Interviewer: The binder covers a mostly helical patch of adenosylmethionine decarboxylase, edged by a strand.

The target sequence is: MFGPHLILDLYGCRKDKLRDKSYIKEFLEYLPNELGLTKISEAVVNYYKTPTPGISGFILISESHITVHTFIEEGYAAIDIFSCKEFDADLATKIISETFEPKKLERKLLNRGVHYPMSLRKAIQRNLRERVTYVVK

The starting nanobody is: QVQLAETGGGLVQPGGARTLSCAASESISNFNAIGWYRQAPGKPRELVAEIINGRLILYGDSLKGRFTISRDNAANTVNLQMNNLAPEDTALYYCNALLIRGGRTRQYWGQGTQVTVSS

This is the structural model for those sequences.
């Protein structure tokens, strides 16, 4: 298996948090440290106006990323963490929830690259054991 | 130092019910998140239920509405009501609390209480 991919949709967030570019940049710099993930870039954060005002940002971590997209007027944030290294998804969820203070949260945790890096025999065995817990959308 | 103490574990028949309670050494309203995790032998620890920022409730993906988390502010406890228990619910159940202050996180874990579902 290559690694976990945590996908979060946050609804009813505090709008002052969603519009604060510096706050989001600090969040992207902070979260990898708290999850034990290695940063390989500075966080990149940009404001956008169309189709609706928001902030988009990401930070690169070893062989993966963390992204944030906020939709200020809608009170919505889309966040994902993809990592080759295991991380505490429940801790990540709690930190992200504290950061943006949503009223409702939707969450998916996917196992990406189930056959990477393994021989065909190992990949077949692993796929049979784990297929029940895998969610495809 | 925050201390968490779980009670309510034990043996339960399949289809039975049980309430777990987590008492905290300080006000549960002080925590940014507080809830329940479980770990079955040979398996990773998994989220059962937690209350985040006093209002947002998140349940583990596989629980299908059988479990309900609540706060009792008067007793200073966080409770887990478990219904229609099955052998797959056999696990050590842990209370967990999270504090976030000044951009730093601290997690606190209880010692756990065993729930065993057997015929």
């Amino acid at each position: 298996m290559f690694g976990p991919h945590l996908i979060l949709d946050l609804y009813g967030c505090r709008k002052d948090k969603l519009r604060d570019k510096s706050y989001i940049k600090e969040f992207l710099e902070y979260l990898p440290n708290e999850l034990g993930l290695t940063k390989i870039s500075e966080a990149v954060v940009n404001y956008y106006k169309t189709p609706t005002p928001g902030i988009s940002g990401f930070i690169l971590i070893s062989e993966s990323h963390i992204t944030v997209h906020t939709f200020i007027e809608e009170g919505y944030a889309a966040i994902d963490i993809f990592s080759c290294k295991e991380f505490d998804a429940d801790l990540a969820t709690k930190i992200i929830s504290e950061t943006f203070e949503p009223k409702k949260l939707e969450r998916k945790l996917l196992n990406r690259g189930v056959h990477y890096p393994m021989s065909l025999r190992k990949a077949i065995q692993r796929n049979l054991r784990e297929r029940v817990t895998y969610v495809v959308k | 130092q925050v201390q968490l103490a779980e009670t309510g574990g034990g043996l339960v028949q399949p289809g039975g019910a049980r309430t777990l309670s987590c008492a905290a050494s300080e006000s549960i309203s002080n925590f940014n998140a507080i809830g329940w995790y479980r770990q079955a032998p040979g398996k990773p620890r998994e989220l059962v239920a937690e209350i985040i920022n006093g209002r947002l409730i998140l349940y583990g993906d596989s629980l299908k509405g059988r479990f309900t988390i609540s706060r009792d502010n008067a007793a200073n406890t966080v409770n887990l009501q478990m219904n229609n228990l099955a052998p797959e619910d056999t696990a050590l159940y842990y209370c967990n609390a999270l504090l976030i202050r000044g951009g730093r996180t601290r997690q606190y874990w209880g010692q756990g209480t065993q729930v065993t579902v057997s015929s």

What does that surface offer?

Designer: Two helices present a mix of charged and hydrophobic side chains. With both chains numbered sequentially, not by an antibody scheme, the target's K94 meets the binder's A33, Y37, E50, I52, N96, L98 and Q107. CDR3 also reaches the target's Y30 and E34, while CDR2 touches the strand. All structures and binding effects here are model predictions, not experimental findings.

Interviewer: The first trial combines A33S, L56K and I100V in the binder. What happens?

Designer: The modelled interface deteriorates sharply, with no reliable pose, so the starting design remains the parent, the best so far on which each trial builds. There, A33 rests on the target's K94, L56 on its K104, and I100 on its I95 and E98. A lysine beside K104 could be repelled, but no substitution is isolated.

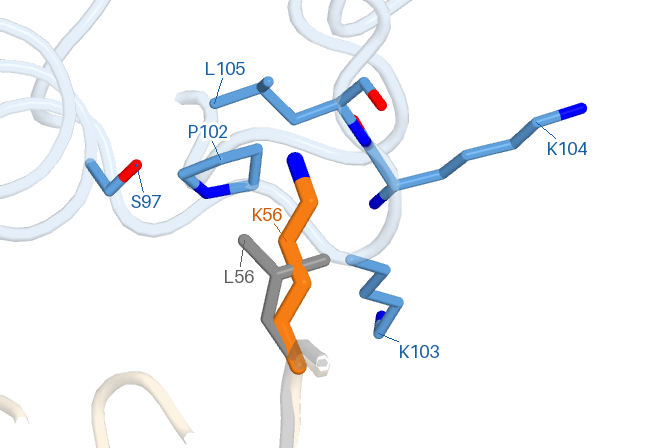
L56K, overlaid on the parent's pose near the target's K104 and L105, with the old side chain gray, the new one orange and target residues blue. Each close-up shows one of several predicted models, with close polar atoms joined by dashes; a bond that most other predictions lack is treated as absent in the text.

Interviewer: What about L56A, N96H and R104K?

Designer: Predicted binding is greatly reduced, and they are dropped. No dependable pose emerges. In the parent, L56 leans on the target's K104, N96 hydrogen-bonds to its K94, and R104 only grazes its Y30. Alanine offers less packing and histidine a different bonding geometry, and either might matter.

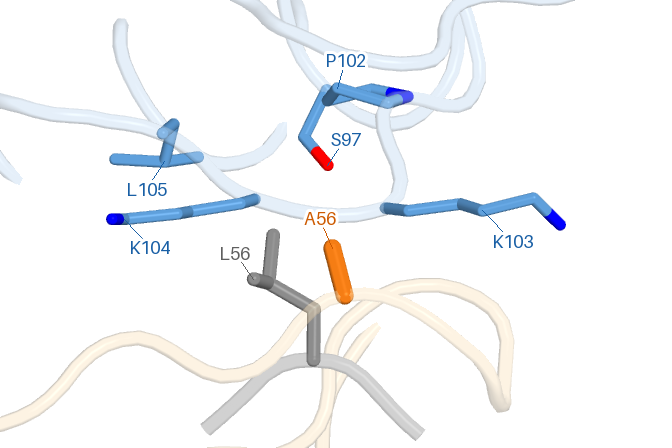
L56A beside the target's S97, K104 and L105.

Interviewer: And L98D alone, in CDR3?

Designer: It is predicted to destabilize the complex severely, so leucine stays. L98 lies against the target's L91 and K94, whereas the aspartate variant finds no convincing placement. Despite the nearby lysine, a carboxylate probably costs too much to strip of water here.

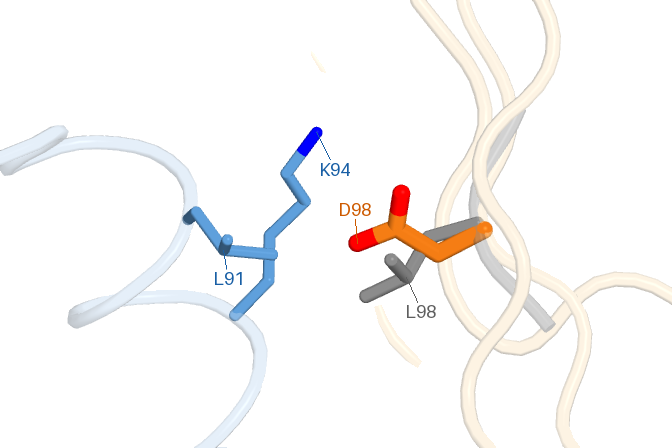
L98D overlaid on the parent's pose, with the target's L91 and K94.

Interviewer: How does G103R fare?

Designer: The modelled interaction gets stronger, and this becomes the parent. Glycine offered a backbone hydrogen bond to the target's Y30. Arginine instead lies against that tyrosine and forms a salt bridge with the target's E26, so a long side chain seems to use surface that glycine left uncovered.

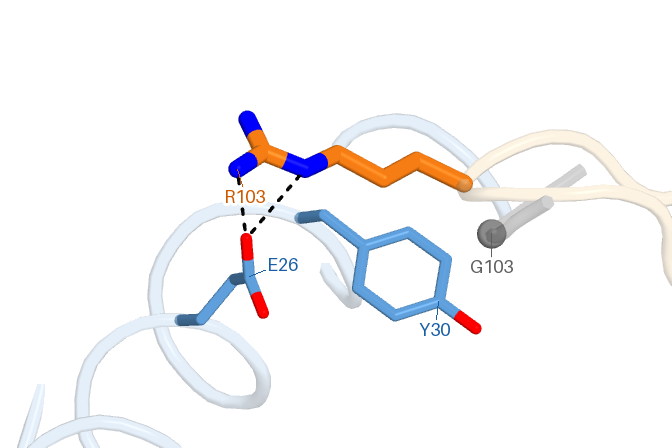
G103R with the target's E26 and Y30.

Interviewer: What does I52H do in CDR2?

Designer: Predicted binding is improved, and histidine is carried forward. Isoleucine touched the target's K94 and S97. Histidine keeps both, adds T93 and hydrogen-bonds to S97, as the binder's N53 now does too. A ring that can both pack and bond plausibly suits this polar stretch of helix.

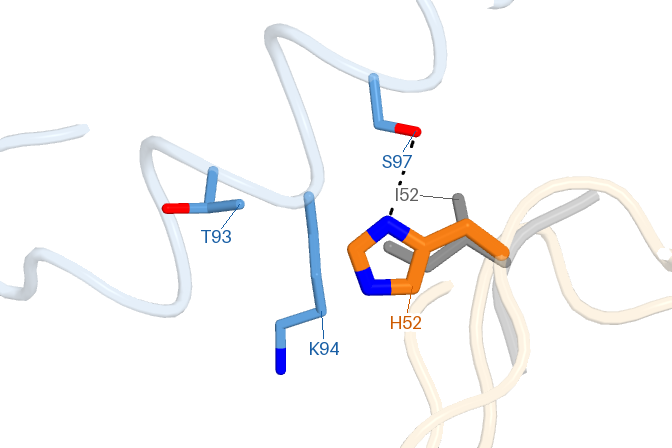
I52H with the target's T93, K94 and S97.

Interviewer: Back at the binder's position 98, what about L98Q?

Designer: The modelled interface deteriorates badly, and the parent stands. Leucine's packing on the target's K94 gives way to an uncertain pose. Glutamine is neutral, so taken with aspartate, this suggests the difficulty is polarity and not just charge.

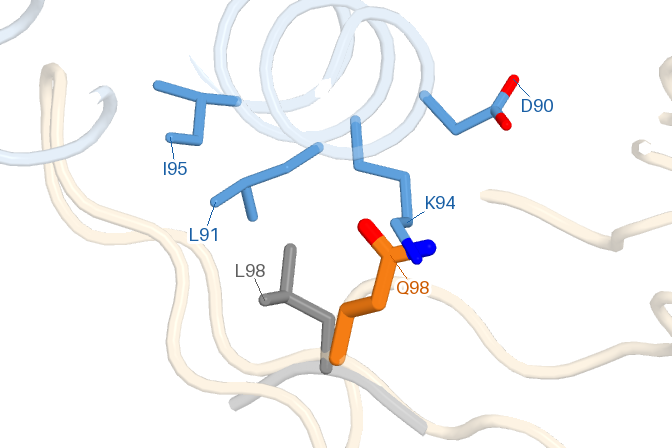
L98Q overlaid on the parent's pose, with the target's D90, L91, K94 and I95.

Interviewer: Next come N96F, I100T and R104K together.

Designer: The modelled interaction gets far weaker, and none is kept. The parent's N96 bonds to the target's K94, I100 packs against its E98, and R104 skims its E34. The variant has no trustworthy pose. Phenylalanine cannot supply that hydrogen bond, but the other substitutions may contribute.

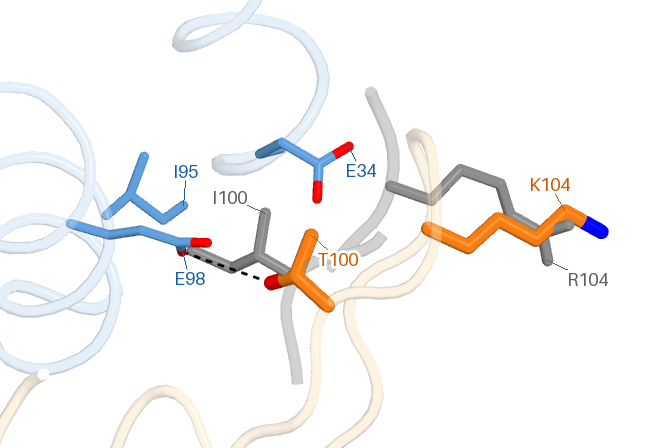
I100T and R104K near the target's E34, I95 and E98.

Interviewer: What follows from T105S?

Designer: It is predicted to stabilize the complex and joins the parent. Both residues hydrogen-bond to the target's E34 through backbone and side chain, but serine gives up threonine's packing on E34 and I95. The contacts don't explain the gain, though they do show that the hydrogen bonds survive without the methyl group.

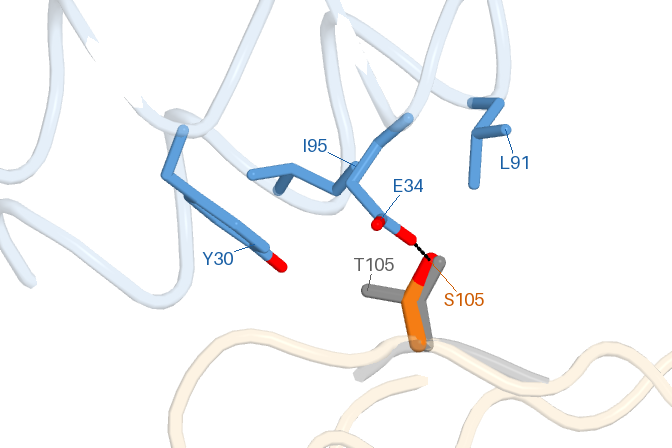
T105S with the target's Y30, E34, L91 and I95.

Interviewer: And L98A?

Designer: Predicted binding is essentially unchanged, so it is not adopted. Alanine still touches the target's K94 but loses L91. The binder's I100 and R103 gain packing on the target's K94 and E26 respectively, while its N32 and E50 lose theirs on E98 and K94. This position apparently tolerates shrinking much better than turning polar.

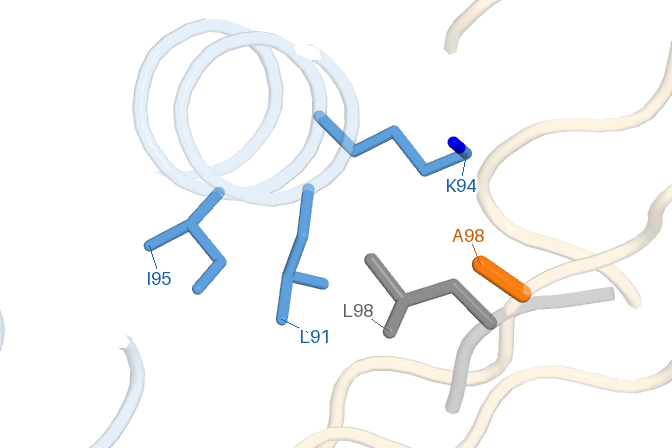
L98A with the target's L91, K94 and I95.

Interviewer: What about R55S in CDR2?

Designer: The modelled interface is about as good as before, and the parent is retained. Neither arginine nor serine makes a lasting contact with the target, which fits the lack of effect.

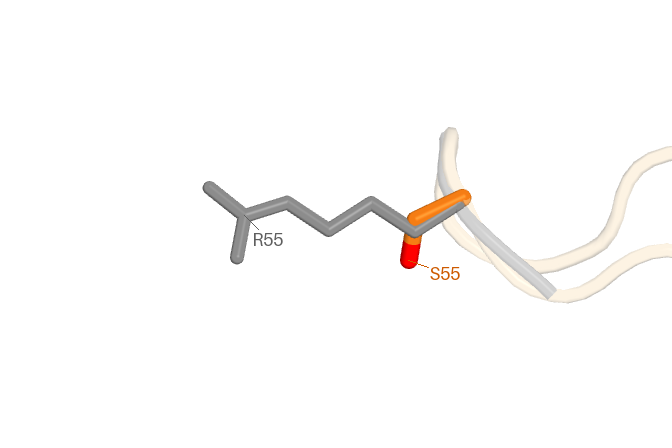
R55S, with no target residue near enough to be drawn.

Interviewer: Suppose the substitution is R103F.

Designer: Predicted binding holds level, and arginine stays. Phenylalanine loses the salt bridge to the target's E26, but packs on E26 and Y30 and makes a backbone hydrogen bond to Y30. Covering this patch may therefore matter more than carrying a charge.

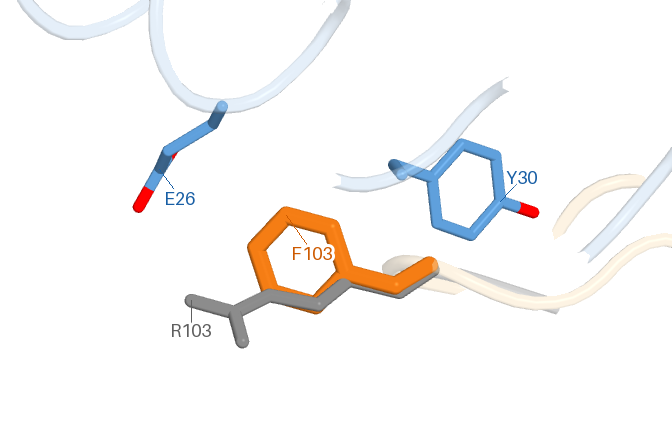
R103F with the target's E26 and Y30.

Interviewer: How about N32I, in CDR1?

Designer: That is predicted to destabilize the complex markedly and is discarded. Asparagine packs against the target's E98 and hydrogen-bonds to it; with isoleucine, no pose is credible. A branched hydrocarbon is probably a poor neighbor for that carboxylate, although a change in loop shape could also be responsible.

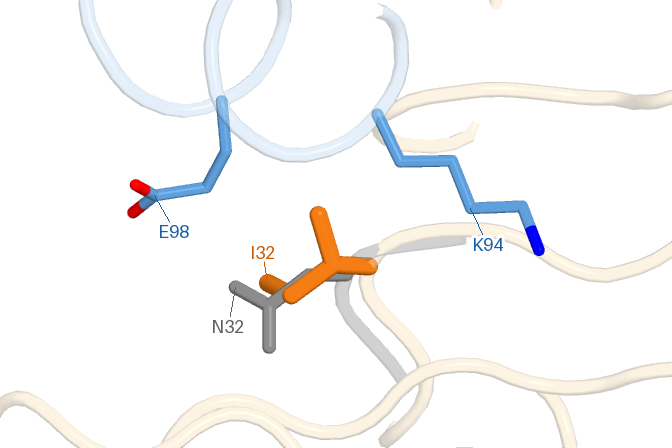
N32I with the target's K94 and E98.

Interviewer: What happens when R55S and L98A are combined with G102N?

Designer: The modelled interface improves, and all three enter the parent. Positions 55 and 102 have no stable target contact before or after. A98 keeps the target's K94 and loses L91, the binder's I100 gains packing on K94, and its N32 loses the hydrogen bond to the target's E98. These contacts leave the gain unexplained. R55S and L98A were each neutral, but G102N is not tested alone, so it cannot take the credit.

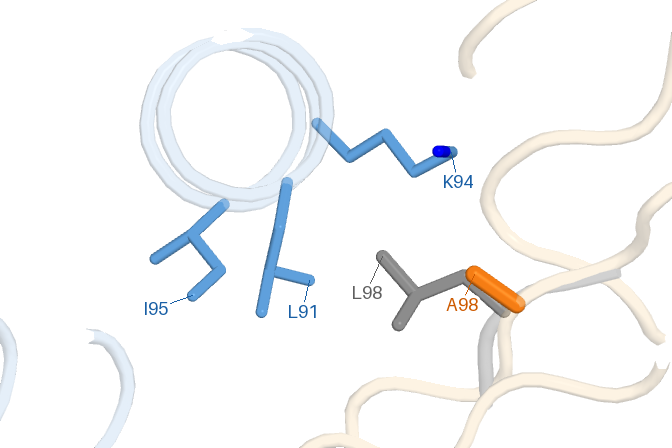
L98A with the target's L91, K94 and I95.

Interviewer: On that parent, what does R103K do?

Designer: The modelled interaction is about equally strong, so arginine remains. In this parent it only packs on the target's Y30. Lysine does that too, and adds packing and a salt bridge with the target's E26. Again, that ion pair seems to count for little.

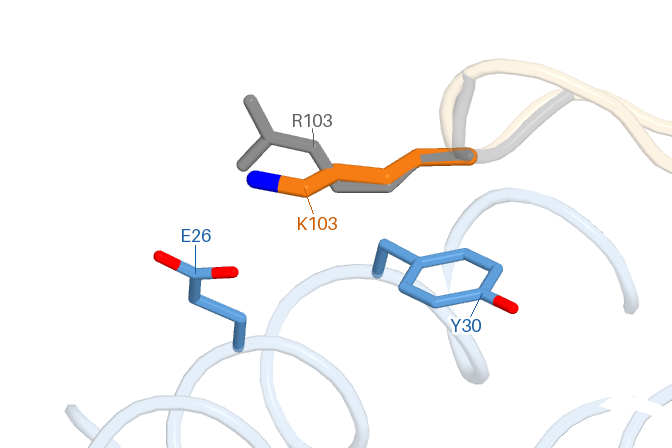
R103K with the target's E26 and Y30.

Interviewer: And I100K, R103G and R104F together?

Designer: Predicted binding is heavily reduced, and the set is rejected. I100 packed on the target's K94, I95 and E98, whereas lysine merely brushes its Y30 and E98. Glycine gives up most of arginine's contact with Y30, and the binder's position 104 hardly reaches the target's E34 either way. The binder's S105 also loses a hydrogen bond to E34. CDR3 appears to loosen broadly, with no single cause separable.

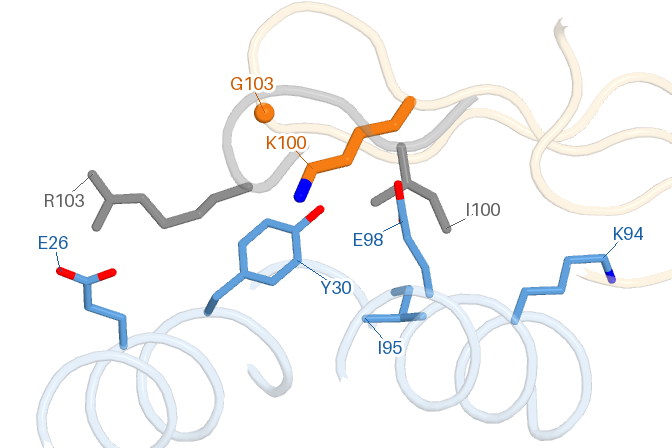
I100K and R103G with the target's E26, Y30, K94, I95 and E98.

Interviewer: What about L58I in CDR2?

Designer: Predicted binding barely moves, and leucine is kept. Both isomers rest on the target's L105 in the strand, so this hydrophobic contact seems indifferent to where the side chain branches.

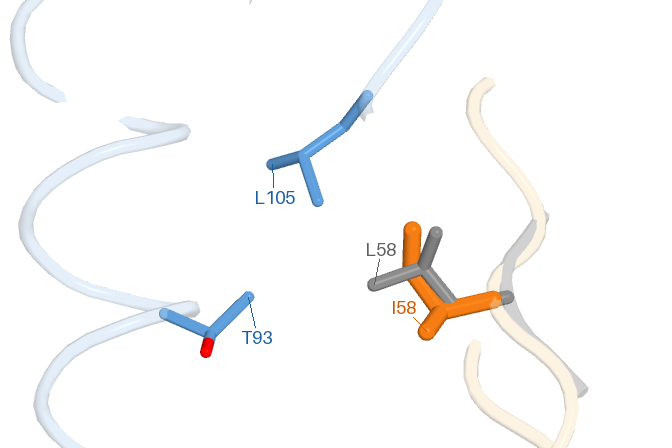
L58I with the target's T93 and L105.

Interviewer: And S105D?

Designer: The modelled interaction gets much weaker, so serine stays. Its hydrogen bonds to the target's E34 disappear, and aspartate instead touches the target's L91 and sits close to its like-charged E98. The binder's Q107 also loses its bond to the target's K94. Replacing a hydroxyl donor with a negative charge among glutamates is the likely problem.

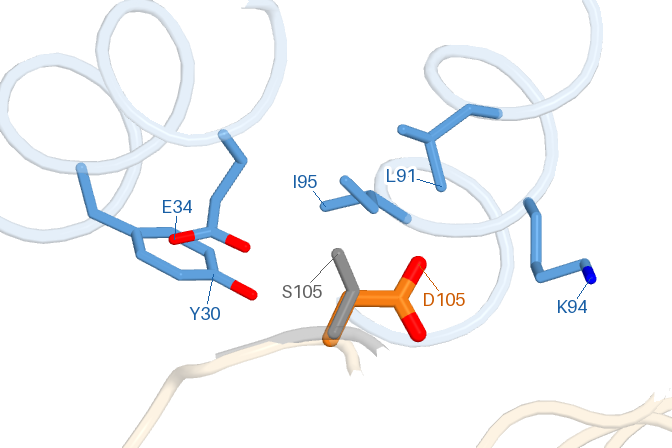
S105D with the target's Y30, E34, L91, K94 and I95.

Interviewer: Which design is best overall?

Designer: The one carrying I52H, R55S, L98A, G102N, G103R and T105S. Its predicted binding is greatly improved over the start, and its interface is confidently modelled.

Its sequence is: QVQLAETGGGLVQPGGARTLSCAASESISNFNAIGWYRQAPGKPRELVAEIHNGSLILYGDSLKGRFTISRDNAANTVNLQMNNLAPEDTALYYCNAALIRNRRSRQYWGQGTQVTVSS

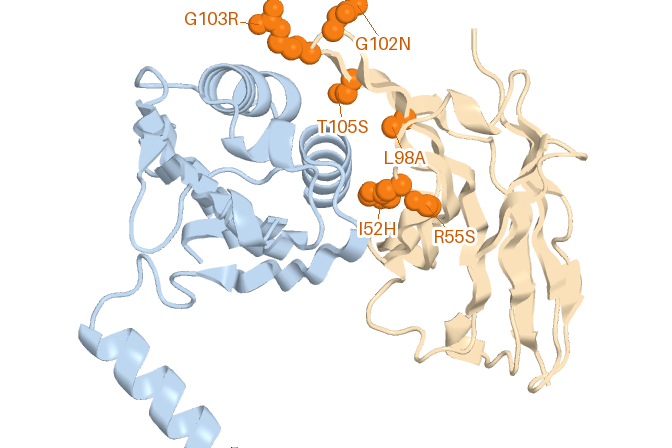
The final complex, with the target pale blue, the binder pale orange and side chains that differ from the start as orange spheres.

Interviewer: So what does this target want from a binder?

Designer: The predictions favor surrounding the target's K94. The binder's E50 supplies a salt bridge, Y37, N96 and Q107 supply hydrogen bonds, and A33, H52, A98 and I100 pack against it, although several of these are never varied alone.

Around that center, they favor histidine at binder position 52, bonding with N53 to the target's S97, and asparagine at 32 beside the target's E98. Position 98 suits a nonpolar residue, either leucine or alanine. Position 103 suits a large side chain over the target's Y30, charged or aromatic, and 105 a small hydroxyl toward its E34. The binder's L56 and L58 cover the strand, with isoleucine serving equally at 58.

They disfavor polar or acidic residues at binder position 98, isoleucine at 32 and a negative charge at 105. Replacing N96 or I100 also looks risky, though that evidence comes only from combined substitutions.